User: This site sets two chemical problems side by side. One part is a greasy surface formed by helix and strand residues, which rewards nonpolar side chains that fit closely. The other is a loop near the start of the chain, rich in positive charge, which calls for acids. The target is the protein-export chaperone SecB from Capnocytophaga, and the binder is a 90-residue minibinder.

Target sequence: MKRQPKISLEGTFVQNLSFKRKHSDEPILETKIAISPYVNFDEEQDKKYMVMFDGKFENSLFDLSLQFVTIFSTEETIDEEFKTSELVRVNSLAIAFPFVRSFISTFSINAGIPPFILPAYNFSEKE

Starting design, the first parent: HKRRKLEDLKYPINQDVIIYLAIDLAGGASDQTILSFLDFYLEDEEADEILEALERIREENPDDPKAIFQEAVNYLEAYFKEHGMLLPAQ

Modelled complex:
């Protein structure tokens, strides 16, 4: 079995963050969670790509929207085979998602909202 | 020089890393996909060692993704704890 080229994490950043606290006495029963991952390739970047997570989180206490960006680099020039590979579509998402969870955990503590549990996603399933 | 090896980890390994790796293994991800995931965090020798163990877990539990998942989690937790690589859960 031939070893695939390695990918590296170059950094993370928040592209968008929107938080609005609601003035409600209602208890939090359940947080509605919608997370949409996608991969972005820039034609001018031949060895870097981005994994993006668009998240929306809502309950009786708050509304939170997040666009979280993870930047990856690879040892070899990105071609069409690489863009469709499991390394990109599965591994990159699975590597990036814990950073999203960590950001939300830290944000929740500092924003004074109760922690909420992000589900574990199976990124290896095709749609 | 265990301490120096552990201090040289490029990226943190926490429970999320273990869970996602076990999900991929139980979900039928190829050995190449599993190895590439391990290579992100580990040196080649460590990744190869762990892959062999994970392949054995999959072979010993055919058509049983729940068993594969649980045994992979147990193995990975033990391996990373023994080597001082595992960050505490949040």
């Amino acid at each position: 079995m031939k070893r695939q080229p390695k990918i590296s994490l170059e950094g993370t950043f928040v592209q968008n963050l929107s938080f609005k606290r609601k003035h409600s006495d209602e208890p939090i029963l359940e947080t509605k969670i919608a997370i949409s991952p996608y991969v972005n390739f820039d034609e001018e970047q031949d060895k870097k790509y981005m994994v993006m997570f668009d998240g929306k989180f809502e309950n009786s206490l708050f509304d939170l929207s997040l666009q979280f960006v993870t930047i990856f680099s690879t040892e070899e020039t990105i071609d069409e085979e690489f863009k469709t590979s499991e390394l990109v579509r599965v591994n990159s998402l699975a590597i990036a998602f814990p950073f999203v969870r960590s950001f939300i955990s830290t944000f929740s503590i500092n924003a004074g909202i109760p922690p909420f549990i992000l589900p574990a996603y199976n990124f290896s399933e095709k749609e | 020089h265990k301490r120096r090896k552990l201090e040289d980890l490029k990226y943190p390994i926490n429970q999320d890393v273990i869970i996602y790796l076990a999900i991929d293994l139980a979900g039928g991800a190829s050995d190449q996909t599993i190895l590439s995931f391990l290579d992100f965090y580990l040196e080649d020798e460590e990744a190869d060692e762990i892959l062999e163990a994970l392949e054995r877990i999959r072979e010993e539990n055919p058509d049983d993704p729940k068993a594969i998942f649980q045994e992979a989690v147990n193995y990975l937790e033990a391996y990373f704890k023994e080597h001082g690589m595992l960050l505490p859960a949040q």

The structures and the effects on binding are all computed, so they are presumably fair guesses from a prediction model, not measurements. The first candidate has glutamate in place of Asp31 and glutamate in place of Gln32, both on the binder's helix 3. What do the old residues do?

Reply: Asp31 packs against the target's Met1. Gln32 packs on the target's Gln4, and its side chain hydrogen-bonds to the backbone of Lys2. The pair of replacements is predicted to be tolerated, with no real change, so the parent stays. Glu32 now forms a salt bridge with the target's Lys6, while Glu31 has no lasting contact. Elsewhere, binder residue Glu43 gains a salt bridge to Lys2, but Asp44 loses its salt bridges to Arg3 and Lys6. The gains and losses may roughly cancel.

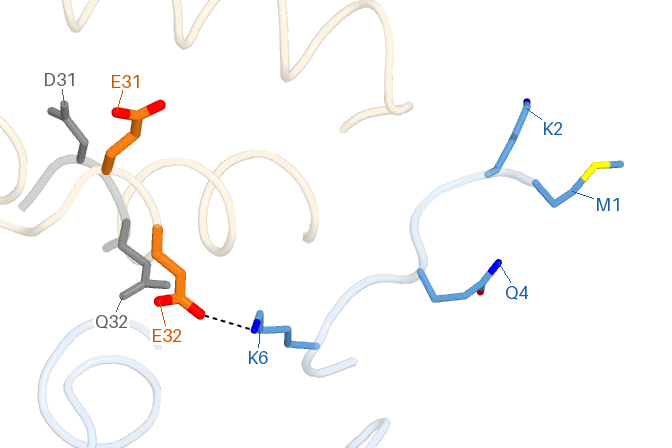
Glutamate in place of the binder's Asp31 and Gln32, near the target's Met1, Lys2, Gln4 and Lys6 (old side chains gray, new ones orange, target blue). Each close-up shows one of several predicted models, with close polar atoms joined by dashes; the description keeps to bonds found in a majority of the models.

User: Next, methionine in place of Tyr41, also on helix 3. What does the tyrosine touch?

Reply: Only the target's Ile95, and lightly. Even so, the candidate is far less likely to bind, by the model, and the parent stays. Met41 has no dependable modelled position. So slight a contact doesn't explain so large a drop.

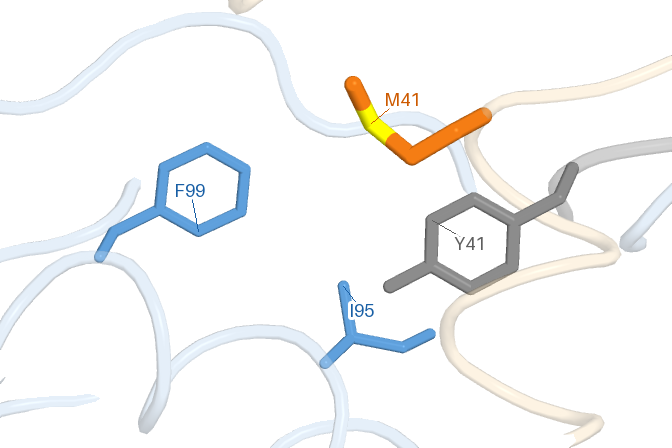
Methionine in place of the binder's Tyr41, with the target's Ile95 and Phe99.

User: What about glutamate in place of Asp39 on helix 3?

Reply: Asp39 packs on the target's Arg3 and Lys6 and forms a salt bridge with Arg3. The longer acid is expected to bind about as well, so the parent is unchanged. Glu39 makes salt bridges to both Arg3 and Lys6. Keeping the negative charge is probably what makes the swap harmless.

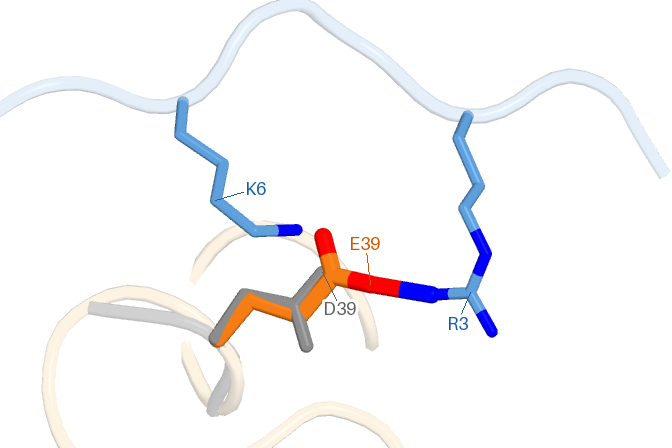
Glutamate in place of the binder's Asp39, beside the target's Arg3 and Lys6.

User: Now phenylalanine in place of Asp24 on helix 2.

Reply: Asp24 sits near the target's Val90, Asn91, Asn122 and Ser124 but makes only marginal contact. This replacement is predicted to be advantageous, and the candidate becomes the parent. Phe24 packs on Val90, Ala94 and Ser124, though binder residue Phe37 loses its contact with Asn91. A nonpolar ring probably suits Val90 and Ala94 better than a charged group does.

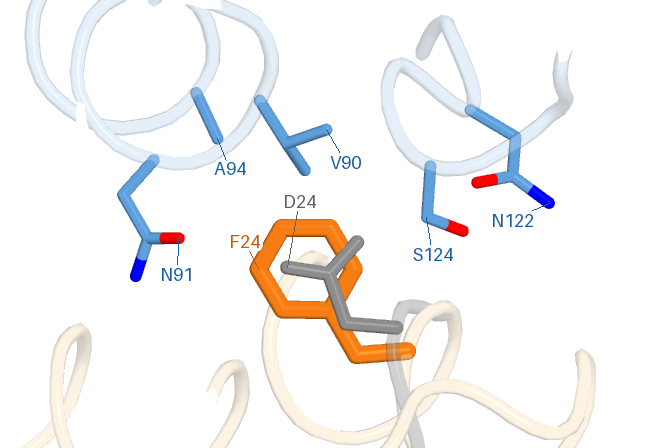
Phenylalanine in place of the binder's Asp24, with the target's Val90, Asn91, Ala94, Asn122 and Ser124.

User: Three replacements to that parent: valine in place of Ile19, tyrosine in place of Phe24, and isoleucine in place of Asp48 on helix 4.

Reply: Ile19 only grazes the target's Ala120, Phe24 packs as just described, and Asp48 forms a salt bridge with Arg3. Together the changes are expected to make a weaker binder, so the parent stays. Tyr24 keeps the packing and adds a side-chain hydrogen bond to the backbone of Phe123. Val19 has no steady contact, and Ile48 packs on Arg3 without a charge to pair with it. That lost charge may be the cost, but the three changes can't be separated.

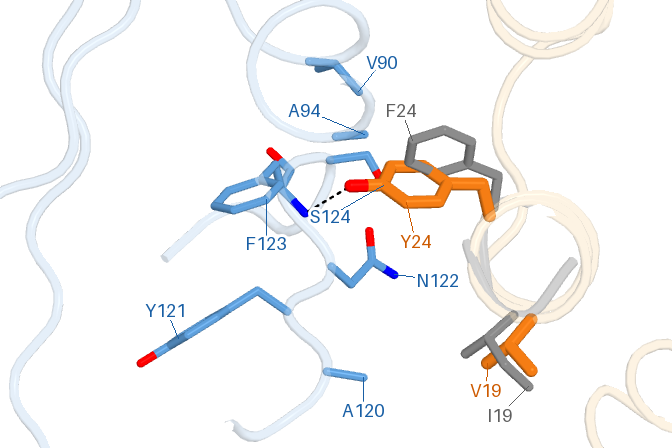
Tyrosine in place of the binder's Phe24 and valine in place of Ile19, near the target's Val90, Ala94, Ala120, Tyr121, Asn122, Phe123 and Ser124.

User: Isoleucine in place of Tyr11 and isoleucine in place of Tyr41?

Reply: Tyr11, in a loop, packs on the target's Ser8 and Leu9, and its side chain hydrogen-bonds to the backbone of Leu9. Tyr41 lightly meets Ile95. The double replacement is predicted to be severely damaging, and the parent stays. Neither isoleucine is placed reliably. Isoleucine can't make Tyr11's hydrogen bond, which may contribute, though the share of each change is unknown.

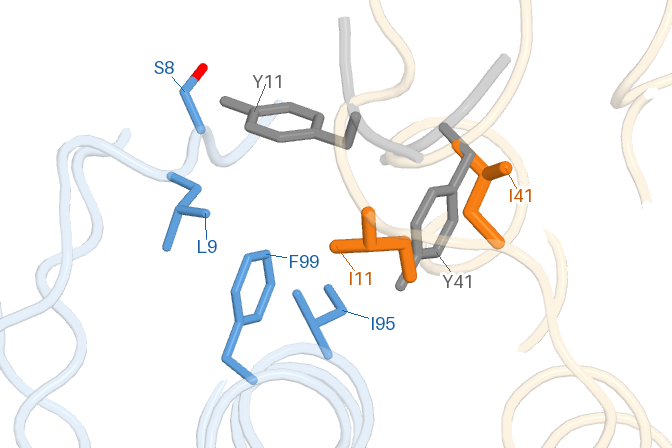
Isoleucine in place of the binder's Tyr11 and Tyr41, with the target's Ser8, Leu9, Ile95 and Phe99.

User: Consider tyrosine in place of Asp48 by itself.

Reply: Here the salt bridge from Asp48 to the target's Arg3 is the only thing at stake. By the model, the candidate is less likely to bind, and the parent is kept. Tyr48 does pack on Arg3 and hydrogen-bond to it, but Asp39 and Asp44 of the binder no longer pack there. A neutral ring seems a poor substitute for an acid beside this arginine.

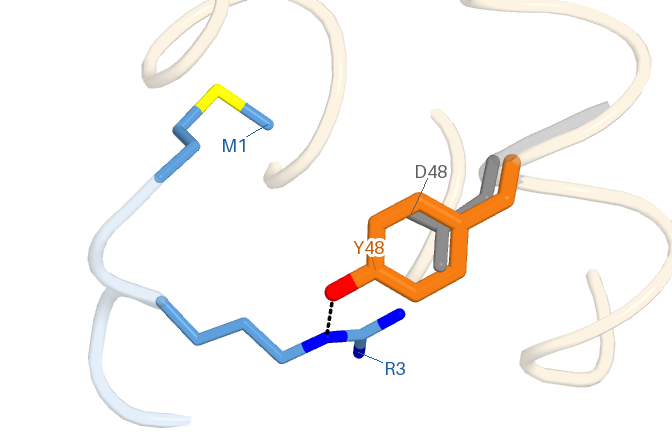
Tyrosine in place of the binder's Asp48, beside the target's Met1 and Arg3.

User: Glutamate in place of Gln32, with glycine in place of Ser36?

Reply: In this parent, Gln32 hydrogen-bonds to the side chain of the target's Gln4 and the backbone of Lys2, and packs on Gln4. Ser36 lightly touches Gln4, Leu87 and Asn91. The pair is predicted to be tolerated, with little difference either way, and the parent remains. Glu32 now makes only light contact with Met1, Lys2 and Gln4, and Gly36 with Asn91. The contacts don't show what makes up for the lost hydrogen bonds.

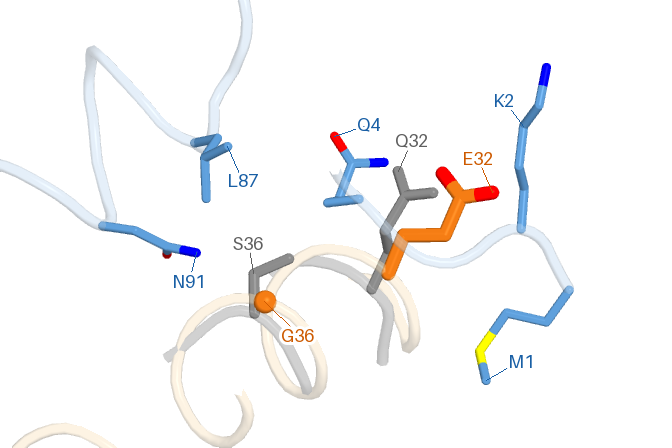
Glutamate in place of the binder's Gln32 and glycine in place of Ser36, near the target's Met1, Lys2, Gln4, Leu87 and Asn91.

User: Asparagine in place of Asp31?

Reply: Asp31 packs on the target's Met1. The candidate is about as likely to bind, by the model, so the parent stands. Asn31 packs on Met1 too, which suggests that a charge matters little beside this nonpolar residue.

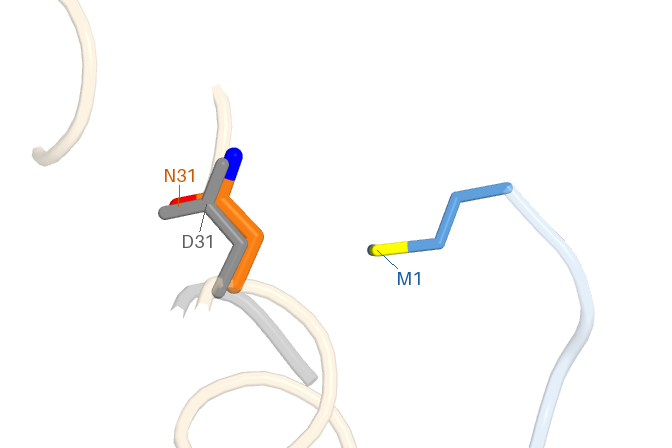
Asparagine in place of the binder's Asp31, beside the target's Met1.

User: Another triple: glycine in place of Tyr11, glutamine in place of Thr33, and arginine in place of Phe37.

Reply: Tyr11 holds Ser8 and Leu9 as before. Thr33 hydrogen-bonds to the target's Glu86 through its side chain and to Asn91 through its backbone. Phe37 packs on Ala94 and Ile95. The candidate is expected to be a much weaker binder, and the parent stays. None of the new side chains has a trustworthy position. Arginine's charge probably suits nonpolar Ala94 and Ile95 badly, but the blame can't be divided among the three.

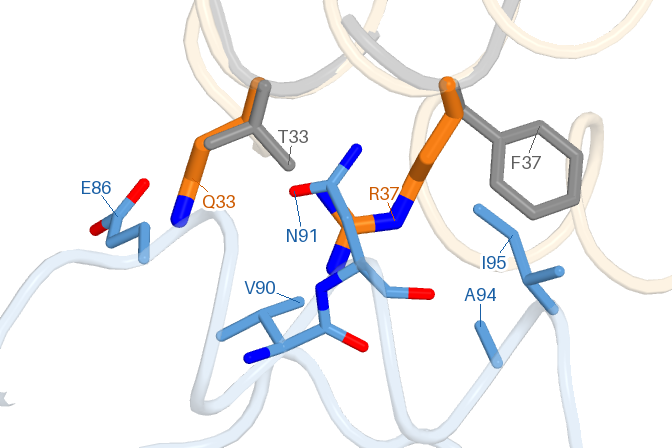
Arginine in place of the binder's Phe37 and glutamine in place of Thr33, laid onto the earlier design's pose, with the target's Glu86, Val90, Asn91, Ala94 and Ile95.

User: Leucine in place of Tyr11, plus histidine in place of Ile23 on helix 2?

Reply: Tyr11 has the same role, and Ile23 packs on the target's Asn122. The model predicts heavy damage, so the parent is kept. It settles on no clear position for Leu11 or His23. Leucine, like isoleucine, lacks the hydroxyl behind Tyr11's hydrogen bond, but histidine could be equally at fault.

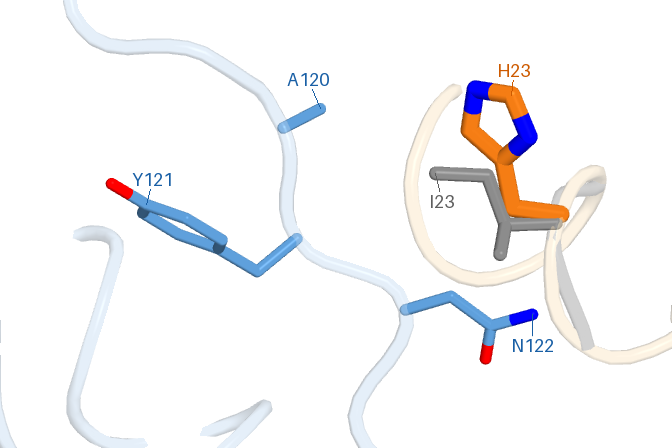
Histidine in place of the binder's Ile23, laid onto the earlier design's pose, with the target's Ala120, Tyr121 and Asn122.

User: A single replacement on helix 3: isoleucine in place of Phe40.

Reply: Phe40 packs on four target residues: Ile7, Ser8, Leu9 and Ile95. The candidate is much less likely to bind, by the model, and the parent stays. Ile40 can't be placed with any certainty. Isoleucine is nonpolar too, so the loss probably reflects the missing aromatic ring.

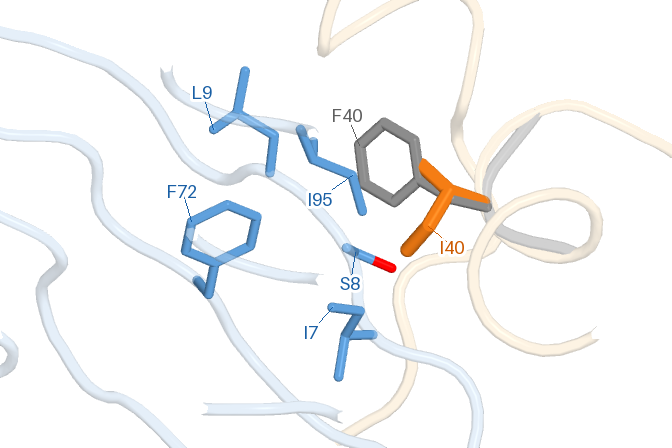
Isoleucine in place of the binder's Phe40, laid onto the earlier design's pose, with the target's Ile7, Ser8, Leu9, Phe72 and Ile95.

User: Methionine in place of Tyr20 on helix 2, and glutamate in place of Asp44 on helix 4?

Reply: Tyr20 packs on the target's Ala94, Phe97, Pro98 and Phe123. Asp44 packs on Arg3 and forms salt bridges with Arg3 and Lys6. Together the replacements are predicted to be advantageous, and this candidate is the new parent. Met20 keeps only Ala94 and Phe123, and Glu44 keeps Arg3 but not Lys6. The backbone of binder residue Asp39 gains a hydrogen bond to Lys6. On balance these contacts don't explain the gain, nor show which change brings it.

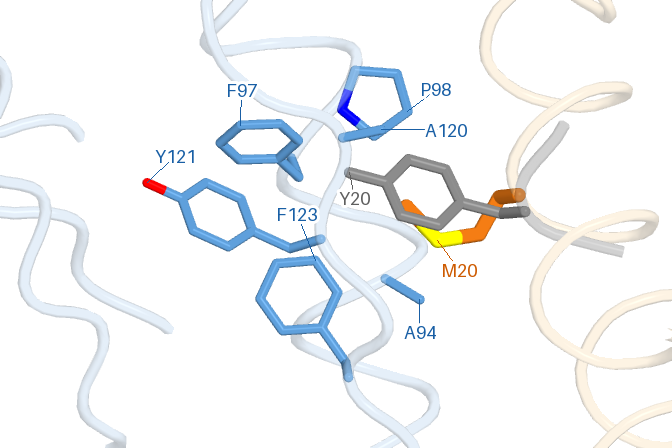
Methionine in place of the binder's Tyr20, with the target's Ala94, Phe97, Pro98, Ala120, Tyr121 and Phe123.

User: From there, serine in place of Ile23, aspartate in place of Gln32, and valine in place of Phe40.

Reply: Ile23 packs on Asn122, Gln32 packs on Met1 and Gln4 and hydrogen-bonds to the backbone of Lys2, and Phe40 packs on Ile7, Ser8, Leu9 and Ile95, all in the target. This set is expected to bind far more weakly, and the parent stays. The model is unsure where all three new side chains sit. Small, nonaromatic valine is a likely contributor, since isoleucine at position 40 is heavily damaging by itself.

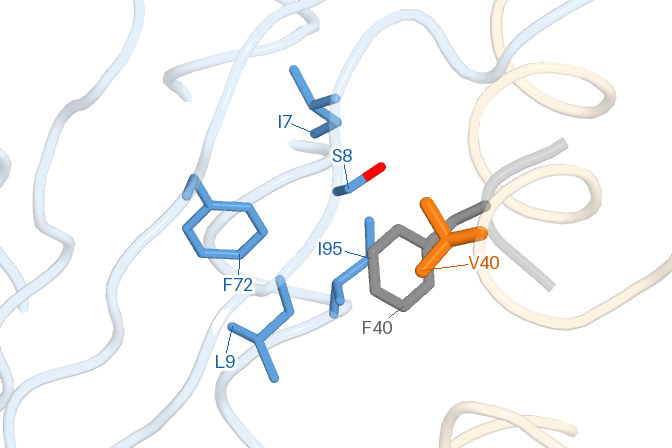
Valine in place of the binder's Phe40, with the target's Ile7, Ser8, Leu9, Phe72 and Ile95.

User: Lysine in place of Met20, tyrosine in place of Phe24, and valine in place of Asp48?

Reply: Met20 packs on the target's Ala94 and Phe123, Phe24 on Val90, Ala94 and Ser124, and Asp48 pairs with Arg3. The trio is predicted to be severely damaging, so the parent holds. No new side chain has a firm modelled position. Valine removes the charge that pairs with Arg3, a probable part of the loss, though not a proven one.

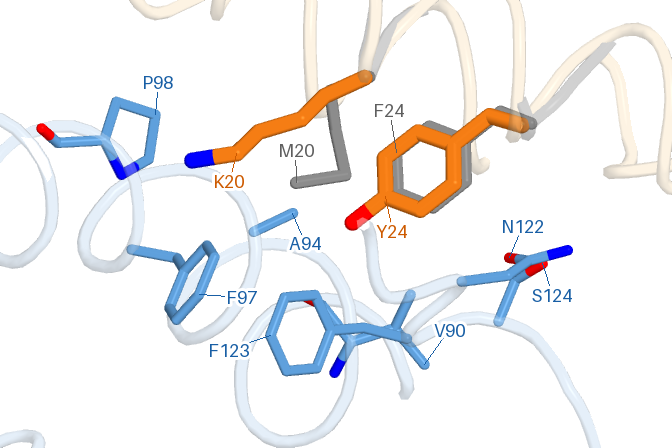
Lysine in place of the binder's Met20 and tyrosine in place of Phe24, laid onto the earlier design's pose, with the target's Val90, Ala94, Phe97, Pro98, Asn122, Phe123 and Ser124.

User: Methionine in place of Tyr11, with serine in place of Gly27 on helix 2?

Reply: Tyr11 packs on the target's Leu9 and hydrogen-bonds to its backbone, while Gly27 lightly touches Asn122. The candidate is expected to be a weaker binder, and the parent remains. Met11 packs on Leu9 and Phe99, and Ser27 gains hydrogen bonds to Asn122 and Ser124. However, the bond to Leu9's backbone is gone, as are those from the binder's Lys10 to Ser8 and Gln32 to Lys2. Methionine can't replace the tyrosine's hydroxyl, a plausible reason for the loss.

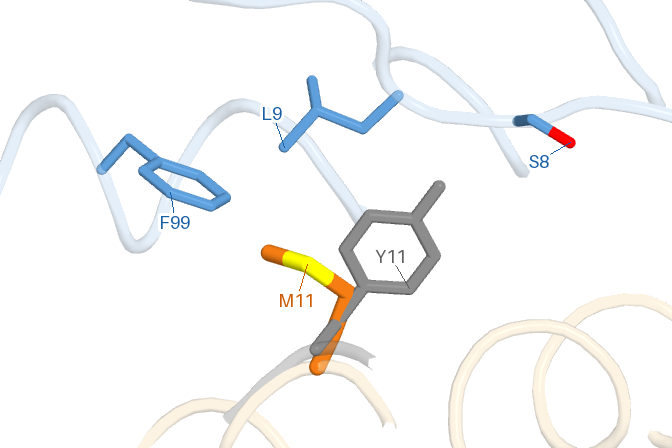
Methionine in place of the binder's Tyr11, with the target's Ser8, Leu9 and Phe99.

User: And methionine in place of Phe40?

Reply: Phe40 still packs on the target's Ile7, Ser8, Leu9 and Ile95. The model makes this candidate far less likely to bind, and the parent stays. Met40 keeps three of those contacts but loses Leu9, and the hydrogen bond from Asp39's backbone to Lys6 disappears. As with isoleucine, the missing aromatic ring is the likely problem.

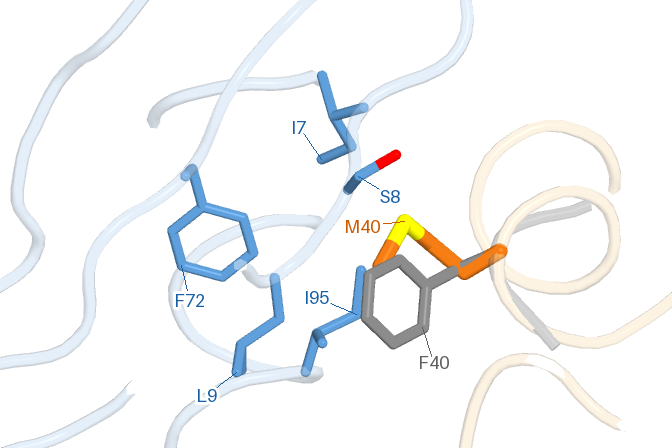
Methionine in place of the binder's Phe40, with the target's Ile7, Ser8, Leu9, Phe72 and Ile95.

User: Tyrosine in place of Met20, leucine in place of Ala29 in a loop, and glutamate in place of Gln32?

Reply: Met20 packs on the target's Ala94 and Phe123, and Ala29 just reaches Ser124. Gln32 packs on Met1 and Gln4 and hydrogen-bonds to the backbone of Lys2. The combination is predicted to be advantageous and becomes the parent. Tyr20 packs on Ala94, Phe97 and Phe123, and its side chain hydrogen-bonds to the backbone of Tyr121. Leu29 packs on Ser124, and Glu32 packs on and hydrogen-bonds to Gln4. The larger side chains at 20 and 29 may help by adding contact, but no single change can be credited.

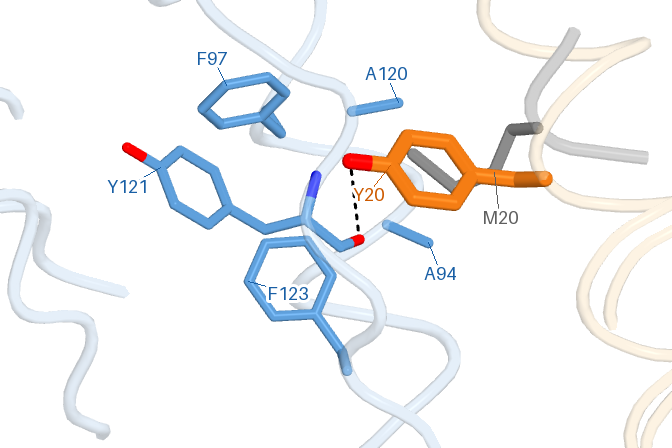
Tyrosine in place of the binder's Met20, with the target's Ala94, Phe97, Ala120, Tyr121 and Phe123.

User: Alanine in place of Leu29, aspartate in place of Glu32, and glycine in place of Glu44?

Reply: Leu29 packs on the target's Ser124, and Glu32 packs on and hydrogen-bonds to Gln4. Glu44 packs on Arg3, forms a salt bridge with it and hydrogen-bonds to it through its backbone. Together the replacements are expected to weaken binding, so the parent stays. Asp32 gains a salt bridge to Lys6, but Ala29 has no steady contact and Gly44 only skims Arg3. Glycine has no side chain to carry a charge, which may explain part of the loss.

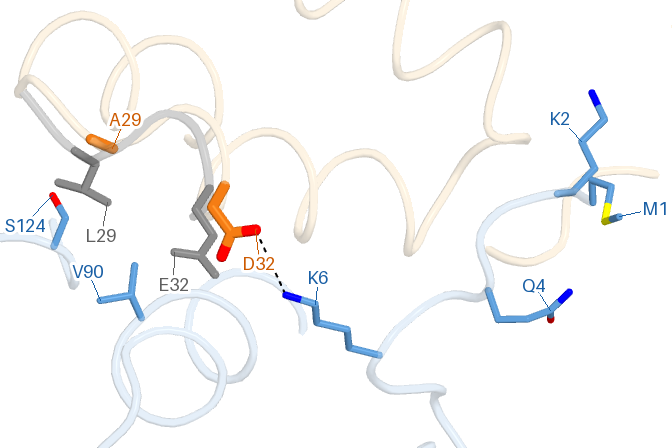
Aspartate in place of the binder's Glu32 and alanine in place of Leu29, with the target's Met1, Lys2, Gln4, Lys6, Val90 and Ser124.

User: Which design is best overall, and what does this target want from a binder?

Reply: The best is the current parent. It differs from the starting design by phenylalanine in place of Asp24, leucine in place of Ala29, glutamate in place of Gln32 and glutamate in place of Asp44, and is predicted to bind far better.

Final design: HKRRKLEDLKYPINQDVIIYLAIFLAGGLSDETILSFLDFYLEEEEADEILEALERIREENPDDPKAIFQEAVNYLEAYFKEHGMLLPAQ

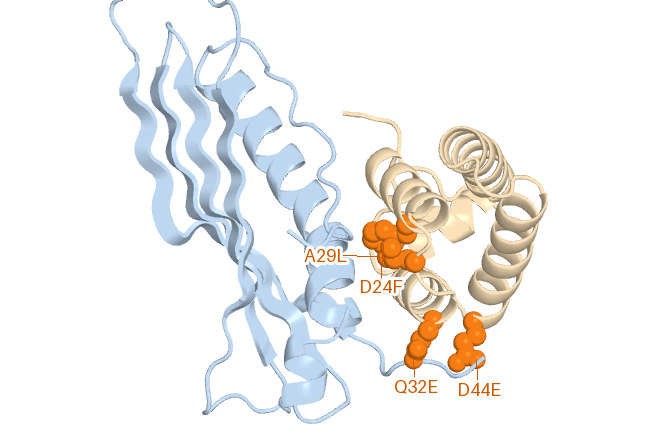
The whole final complex, target pale blue and binder pale orange, with the side chains that differ from the starting design as orange spheres.

The predictions favor an aromatic anchor at binder position 40, against the target's Ile7, Ser8, Leu9 and Ile95. Isoleucine and methionine there are each heavily damaging alone. Tyr41 also looks worth keeping, though its contacts don't say why. At position 11, every replacement for tyrosine sits in a losing candidate, always with other changes, so its hydrogen bond to Leu9 is probably valuable but not proven so.

On helix 2, position 24 favors phenylalanine over aspartate against Val90 and Ala94; tyrosine there appears only in losing sets. Position 20 accepts tyrosine or methionine in winning sets, while lysine appears only in a losing one. Leucine at 29 looks useful, with the same doubt about shared credit.

Facing Arg3, the predictions favor acids at 39, 44 and 48. Either acid serves at 39, and both occur at 44 in good designs. Losing the acid at 48 is damaging even alone. Positions 31 and 32 are more forgiving: asparagine is tolerated at 31, and glutamine or glutamate at 32.

What to avoid, then, is trading Phe40 for a nonaromatic side chain, or removing the acid that faces Arg3 from position 48. Putting a positive charge against the greasy surface also looks risky, though it was only modelled alongside other changes.